# A Minibinder on the Strand Edge of a MaoC Family Dehydratase

The starting design was an 82-residue minibinder that laid one strand and one helix against its target, a MaoC family dehydratase from a Chloroflexota bacterium. None of these binders was made or assayed; all structures and binding effects are predictions.

Target sequence: MVDPAHKGKTFDPITYTFDRNKRDEFLIAIGESSPAYLQEGAPLPPTIITVVSFWGGEGLESALQQIGVDIWSVLHAEQEYEFHEPFYVGDTITGRTHVADIYERKGRSGELTFVIFETAFANQHGSPVVTGRSTIVVRGG

Starting binder: MRIDFEKGRPRLRVRLLSVRRRRDRLIGRFRVTVTYASGEVVTMTLTATIPVDDDDEPEARVFLMGSVLIRIEGRGLSLVPR

This is the structural model for those sequences.
Amino acid sequence: MVDPAHKGKTFDPITYTFDRNKRDEFLIAIGESSPAYLQEGAPLPPTIITVVSFWGGEGLESALQQIGVDIWSVLHAEQEYEFHEPFYVGDTITGRTHVADIYERKGRSGELTFVIFETAFANQHGSPVVTGRSTIVVRGG
Amino acid sequence: MRIDFEKGRPRLRVRLLSVRRRRDRLIGRFRVTVTYASGEVVTMTLTATIPVDDDDEPEARVFLMGSVLIRIEGRGLSLVPR
Repeated sequence: MVDPAHKGKTFDPITYTFDRNKRDEFLIAIGESSPAYLQEGAPLPPTIITVVSFWGGEGLESALQQIGVDIWSVLHAEQEYEFHEPFYVGDTITGRTHVADIYERKGRSGELTFVIFETAFANQHGSPVVTGRSTIVVRGG
Repeated sequence: MRIDFEKGRPRLRVRLLSVRRRRDRLIGRFRVTVTYASGEVVTMTLTATIPVDDDDEPEARVFLMGSVLIRIEGRGLSLVPR
């Protein structure tokens, strides 16, 4: 069971500066061969925001531990992104995450706890570029 | 699928429909929806498969969503039409 008092809890910001190498790695990983993304001034593919590290490893584990959740008990059930503005090579993106909601639902095997994380992504000028919402389901919770 | 800012501020939603393990593979089915400010909606169902073993299945269940999110725009993603 996740303590509902964690609703509103914030976490340390995660900051990432996109460069040409990361863009190129991402384009290769998704099989993109169009030269359009390589042109000067081209925007980054929007889903590259997923690689900002909060949800790709130790950031998620740390956030879950801070609310008393073992990463071994979770499932990432839903992800939503609202894309506000394009962003580019050279941009520094800061992600600030908080617990937006905690609630329980009765499942087939007992209670399931849902934790909703919301991340505000902003560029180096403070302009919002993406809002993310991650739904984490906790077994036995 | 390609997310296109010229159609208005896109909203992407990816929902895990089911997950199952078959030997050394974790298989997930997903509903992917893109909604634009114009009111246009694009929806598809896709299947993603990643390797898994007994020691890393909980992490793999988290990674499965991430693997889909990064590949939605790429030509390498194997999509199952709805």

Binder P10, L12, V14 and L16 paired through their backbones with target F83, Y81, Q79 and A77. Between them, binder R11 and R13 formed salt bridges with the target's E78, E80 and E82. The binder's helix ran alongside, from target W72 to F26 and T50, and loops reached target P46 and I30.

Each mutant was built on the best design so far, the incumbent, and compared with it. Substitution positions always refer to the binder.

## The helix and the paired strand

With R to M at position 61, predicted binding was essentially unchanged, and the starting design remained the incumbent. Both side chains packed against target L75, suggesting that this contact needed only a long hydrocarbon stem.

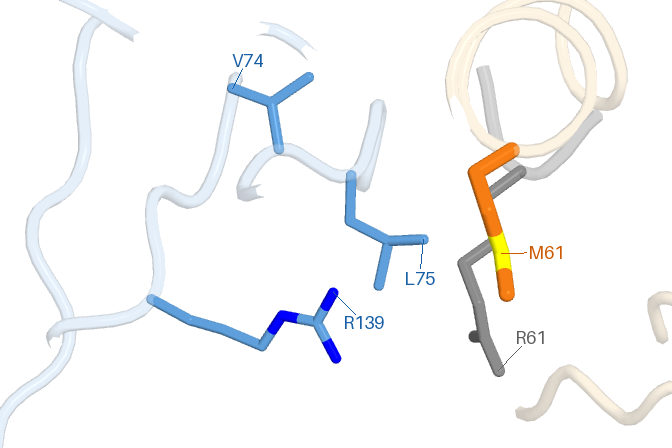
R to M at position 61 near target V74, L75 and R139, with the old side chain gray, the new one orange and target residues blue. Here and below, any dashes link polar atoms that lie close in one sampled model; the text goes by what most predictions agree on, which may be fewer bonds.

A mutant with V to I at position 14, M to P at 65, E to D at 73 and V to A at 80 probably bound far less strongly, according to the prediction. The pose shifted. Binder I14 kept its backbone pairing, but P65 met only target A77, where methionine had covered H76, E78 and Q79. The shorter D73 lost the hydrogen bonds to target T47. Proline also disrupts helices, though no single cause was isolated.

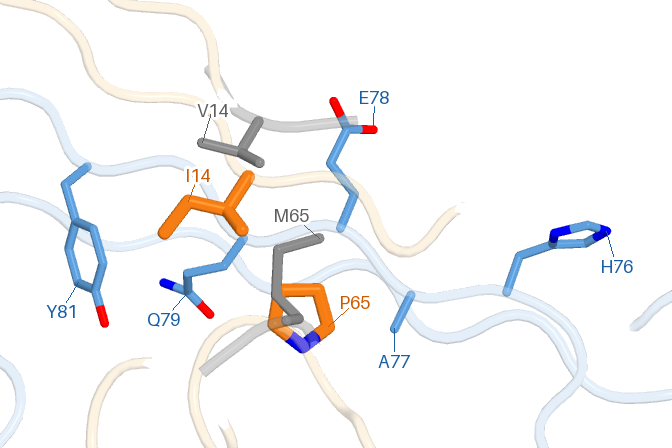
M to P at position 65 and V to I at 14, with target H76 through Q79 and Y81.

Once R to E at position 11, R to L at 13, R to E at 15 and D to K at 56 were introduced, the binder was predicted to bind far more loosely. No reliable placement emerged. Removing the bridging arginines and setting acids opposite the target's glutamates plausibly turned attraction into repulsion.

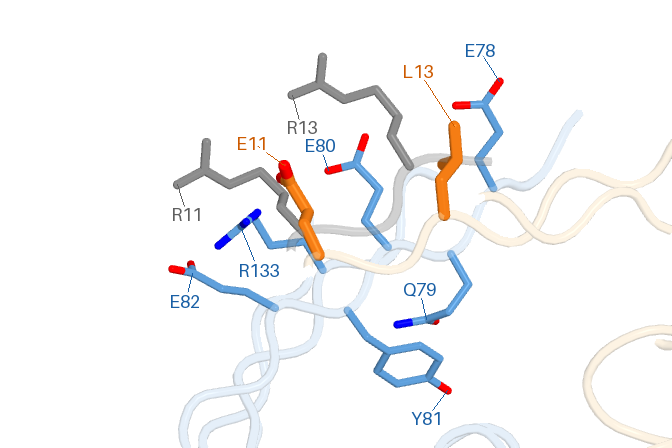
R to E at position 11 and R to L at 13, with target E78 through E82 and R133.

With R to Y at position 15, modelled binding weakened relative to the incumbent. Tyrosine packed on target E78, which arginine had only grazed. Positive charge near this acidic strand may have mattered more than the added packing.

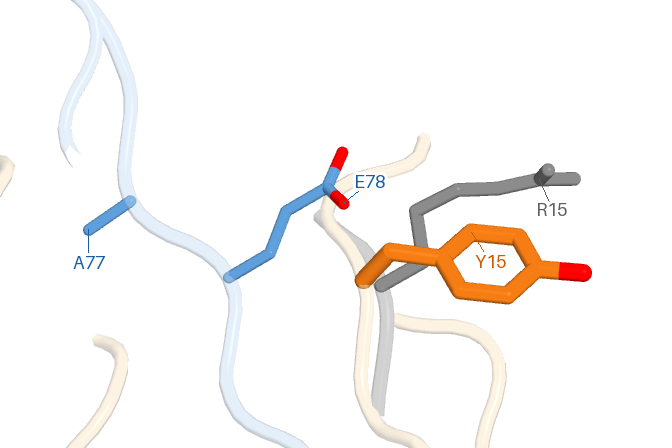
R to Y at position 15, with target A77 and E78.

The mutant with I to F at position 3, M to S at 65, L to Y at 69 and R to K at 71 was expected to bind much less strongly. In a shifted pose, binder F3 still packed on target P46 and F83, but the small S65 gave up the methionine's contacts. Binder Y69 lay against target F26 and I30, away from the leucine's site among T50, Q79 and Y81, perhaps because the ring did not fit there.

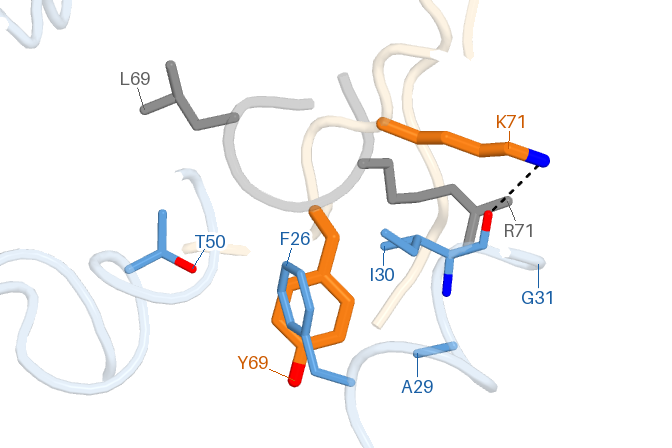
L to Y at position 69 and R to K at 71 near target F26, I30 and T50, with the old binder superimposed on the new pose.

After P to L at position 58, the binder was predicted to bind about as before, and the incumbent was kept. Either nonpolar side chain rested on target W72, and a new contact between binder V62 and target V74 brought no clear benefit.

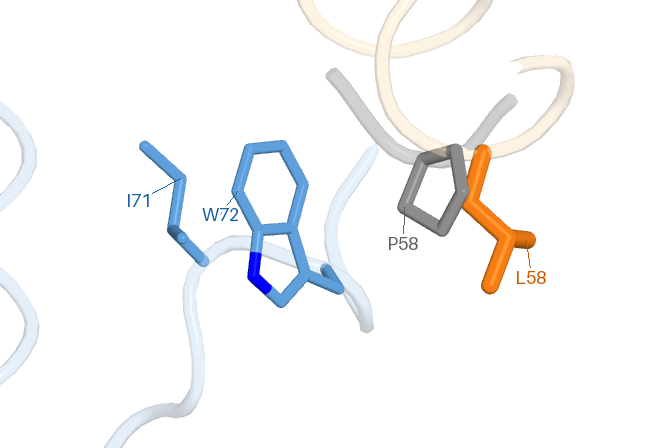
P to L at position 58, with target I71 and W72.

## The loops and the helix face

With R to Q at position 2, D to L at 55, V to M at 62 and R to L at 75, computed binding weakened greatly. Binder M62 added target L60 to its packing on I71. However, the pose moved, and the arginines' salt bridge to target E32 and hydrogen bonds to I30, G31 and S33 disappeared.

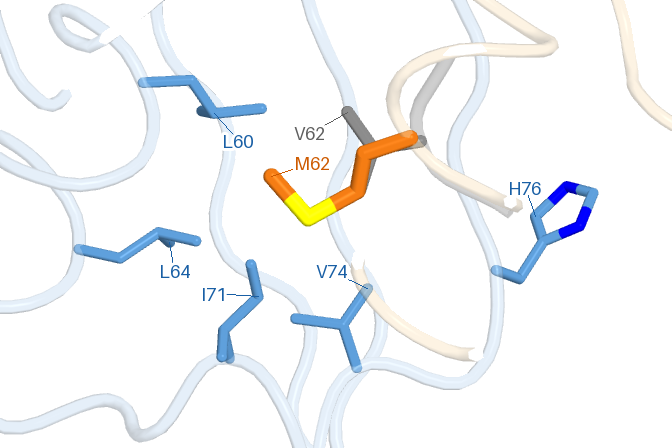
V to M at position 62, with target L60, L64, I71, V74 and H76.

The mutant with G to T at position 66 was predicted to bind more strongly and became the incumbent. Glycine had brushed target T50, and threonine brushed F54 as well. Such light contacts explain little, but a small side chain may have filled a gap or steadied the helix at a flexible glycine.

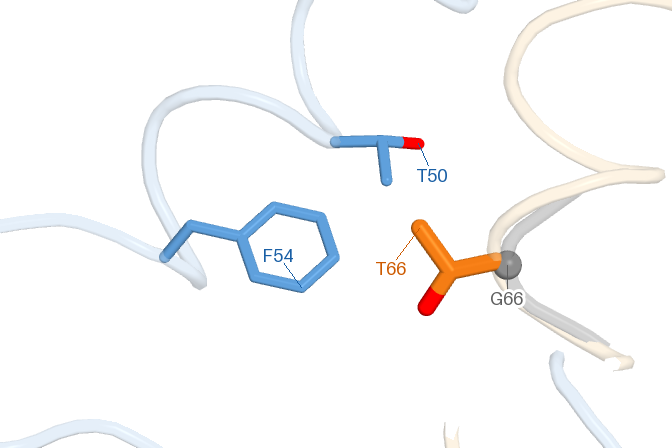
G to T at position 66, with target T50 and F54.

Once R to I at position 11, V to K at 14, E to L at 59 and R to K at 71 were made, the binder was expected to bind much more loosely. Binder I11 packed on target E80 and E82 but could not form a salt bridge, and K71 lost the arginine's hydrogen bond to the target A29 backbone. Binder K14 stayed paired, but the pose shifted and R13 lost its bridge to target E78.

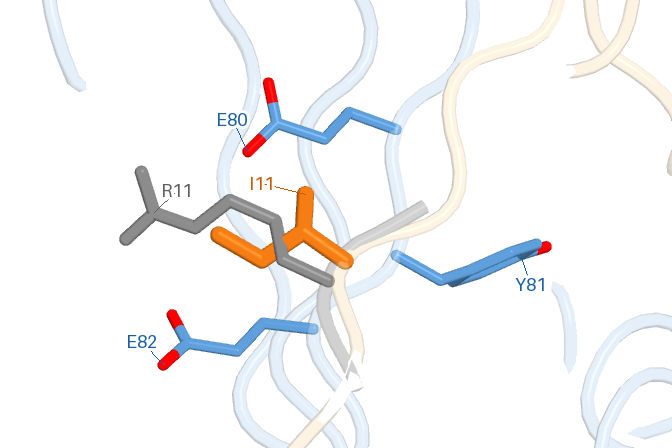
R to I at position 11, with target E80, Y81 and E82.

With L to R at position 12, L to T at 16, D to F at 55 and E to R at 73, predicted binding fell far below the incumbent's. The pose moved, and binder positions 12 and 16 stopped packing on target Y81 and L75, respectively. Binder R73 abandoned target T47 for a salt bridge with E32. Nonpolar packing had been traded for polar contacts, apparently at a loss.

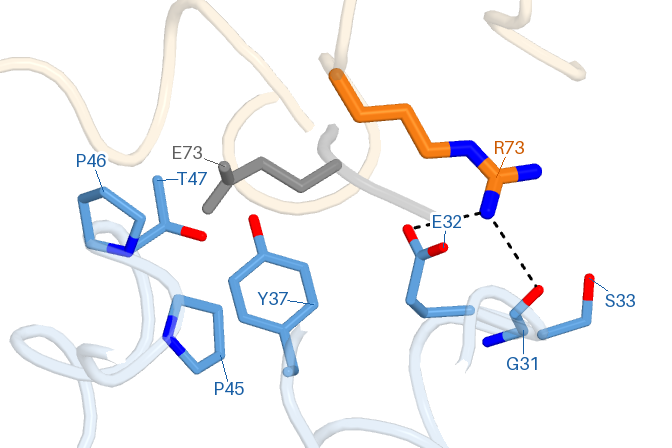
E to R at position 73, with target G31, E32, S33, Y37 and P45 through T47.

A mutant with V to E at position 14, R to T at 15, E to F at 59 and F to M at 63 probably bound less strongly, as modelled. Binder T15 hydrogen-bonded to target E78, and F59 packed on target E61 and I71. Yet binder R13 lost its bridge to target E78, and the strand became more negative, a likely handicap beside an acidic partner.

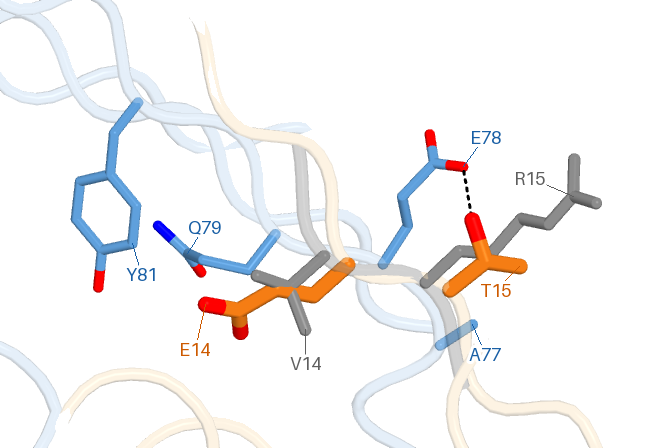
V to E at position 14 and R to T at 15, with target A77, E78, Q79 and Y81.

After L to R at position 12, P to L at 58, F to N at 63 and T to W at 66, the binder was predicted to bind far more loosely. Binder W66 packed on target T50, S53 and W55, while R12 left the target's Y81 and F83 rings for T47. Leucine at 58 had been neutral alone, so a charge in an aromatic site or an oversized tryptophan was a likelier cause.

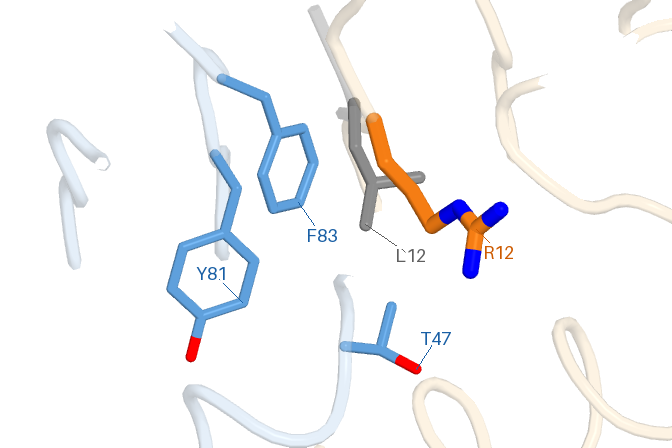
L to R at position 12, with target T47, Y81 and F83.

## The edges of the interface

With F to W at position 5, P to R at 58, S to F at 67 and R to P at 75, computed binding improved, and this mutant became the incumbent. Binder W5 left target P46 and spread along F83 to P86, a stretch suited to a broad ring. Binder R58 kept contact with target W72, now joined by binder E59 and V62. Binder P75 exchanged a backbone hydrogen bond with target I30 for packing on G31, and F67 made no lasting contact. The gain could not be assigned to one substitution.

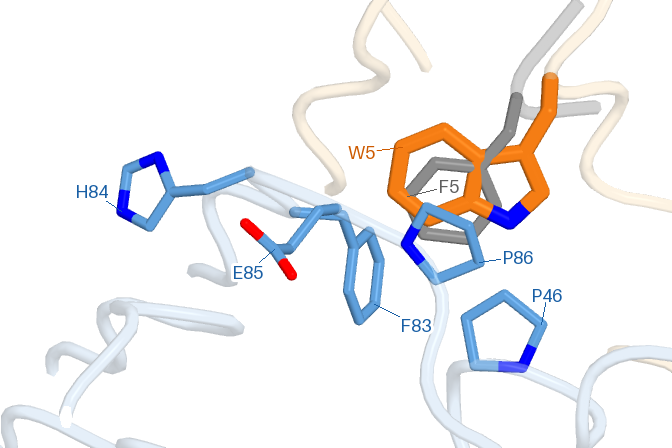
F to W at position 5, with target P46 and F83 through P86.

The mutant with I to V at position 3, W to Y at 5, R to M at 11 and V to P at 62 was expected to bind far less strongly. Binder V3 moved from target P46 to P43, the smaller Y5 lost target F83 and H84, and M11 could not bridge to target E80. Binder P62 kept its contacts but may have strained the helix.

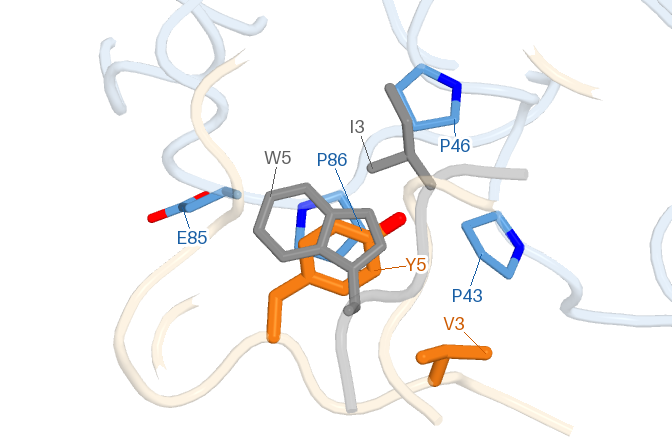
W to Y at position 5 and I to V at 3 near target P43, P46, E85 and P86, with the old binder superimposed on the new pose.

Once R to G at position 23, L to A at 46, I to Q at 70 and G to Q at 76 were introduced, the binder was predicted to bind more tightly, and all were carried forward. Binder Q70 kept the packing on target F26 and T50 and added a hydrogen bond to T50. Binder Q76 packed on target I30 and hydrogen-bonded to the A29 and I30 backbone, while binder E73 gained target Y37. Positions 23 and 46 made no steady contact, so the glutamines seemed the likelier contributors.

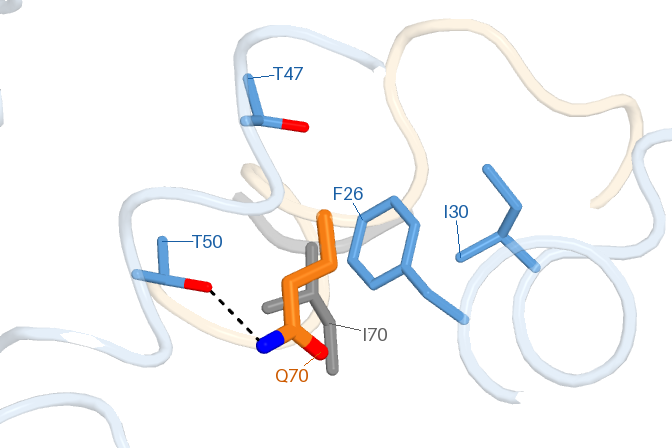
I to Q at position 70, with target F26, I30, T47 and T50.

With P to F at position 10, R to D at 58, M to A at 65 and Q to T at 70, modelled binding weakened sharply. Binder F10 added packing on target P46, but D58 only grazed target W72. The shorter A65 and T70 lost their former contacts, and binder L16 came unpaired from target A77.

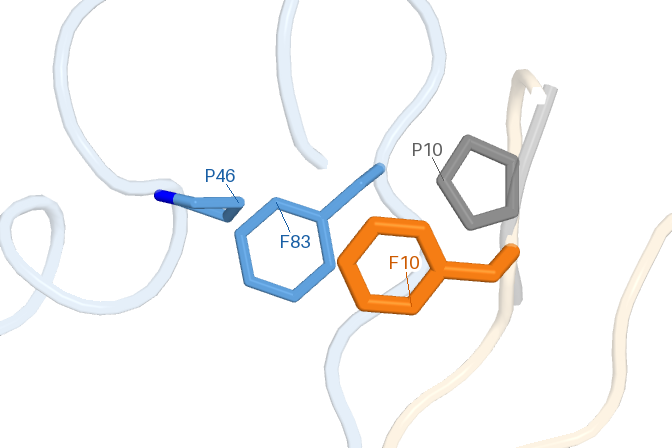
P to F at position 10, with target P46 and F83.

The mutant with R to N at position 2 was predicted to bind about as strongly and did not replace the incumbent. The salt bridge to target E32 vanished, suggesting that this peripheral pair contributed little.

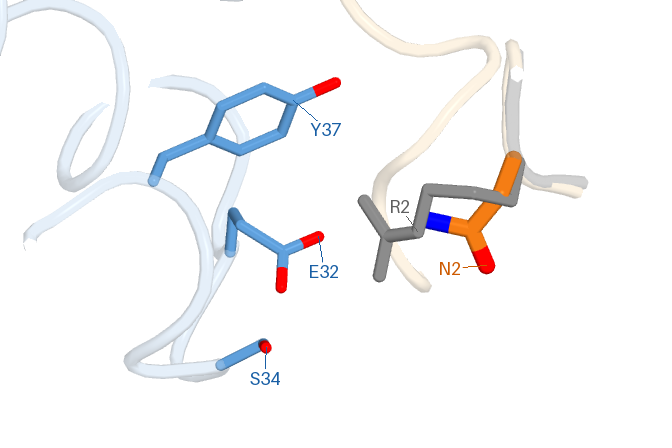
R to N at position 2, with target E32, S34 and Y37.

## What the target favored

The best design carried W5, G23, A46, R58, T66, F67, Q70, P75 and Q76. It had a confidently modelled interface and was predicted to bind far better than the start.

Final binder: MRIDWEKGRPRLRVRLLSVRRRGDRLIGRFRVTVTYASGEVVTMTATATIPVDDDDEREARVFLMTFVLQRIEGPQLSLVPR

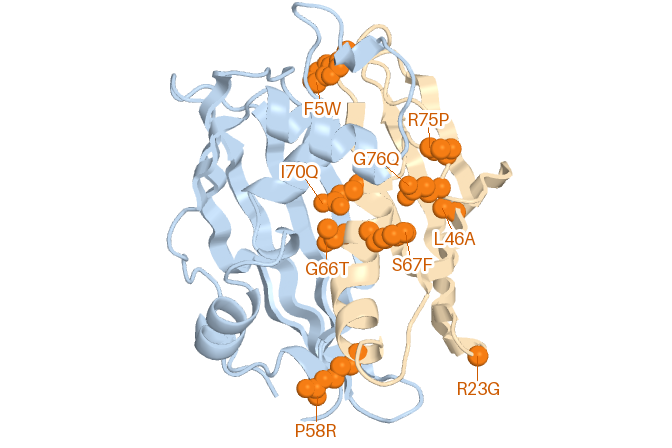
The final complex, with the target pale blue, the binder pale orange and side chains that differ from the start as orange spheres.

The predictions favored a binder strand paired with target A77 to F83, with arginines at 11 and 13 facing the glutamates, another at 15, and leucines at 12 and 16. On the binder's helix, they favored nonpolar V62, M65 and L69, and a modest threonine at 66, which in the final model hydrogen-bonded to the target W55 backbone. The best design also had a broad aromatic ring at 5, a glutamate at 73, and glutamines at 70 and 76 that combined packing with hydrogen bonding. Binder positions 2, 58 and 61 tolerated the single substitutions tried.

The predictions argued against removing the strand's positive charge, placing arginine at 12, shortening M65, putting bulky rings at 66 or 69, and introducing proline at 62 or 65. Apart from tyrosine at 15, those warnings came from combined substitutions, so each remained an inference.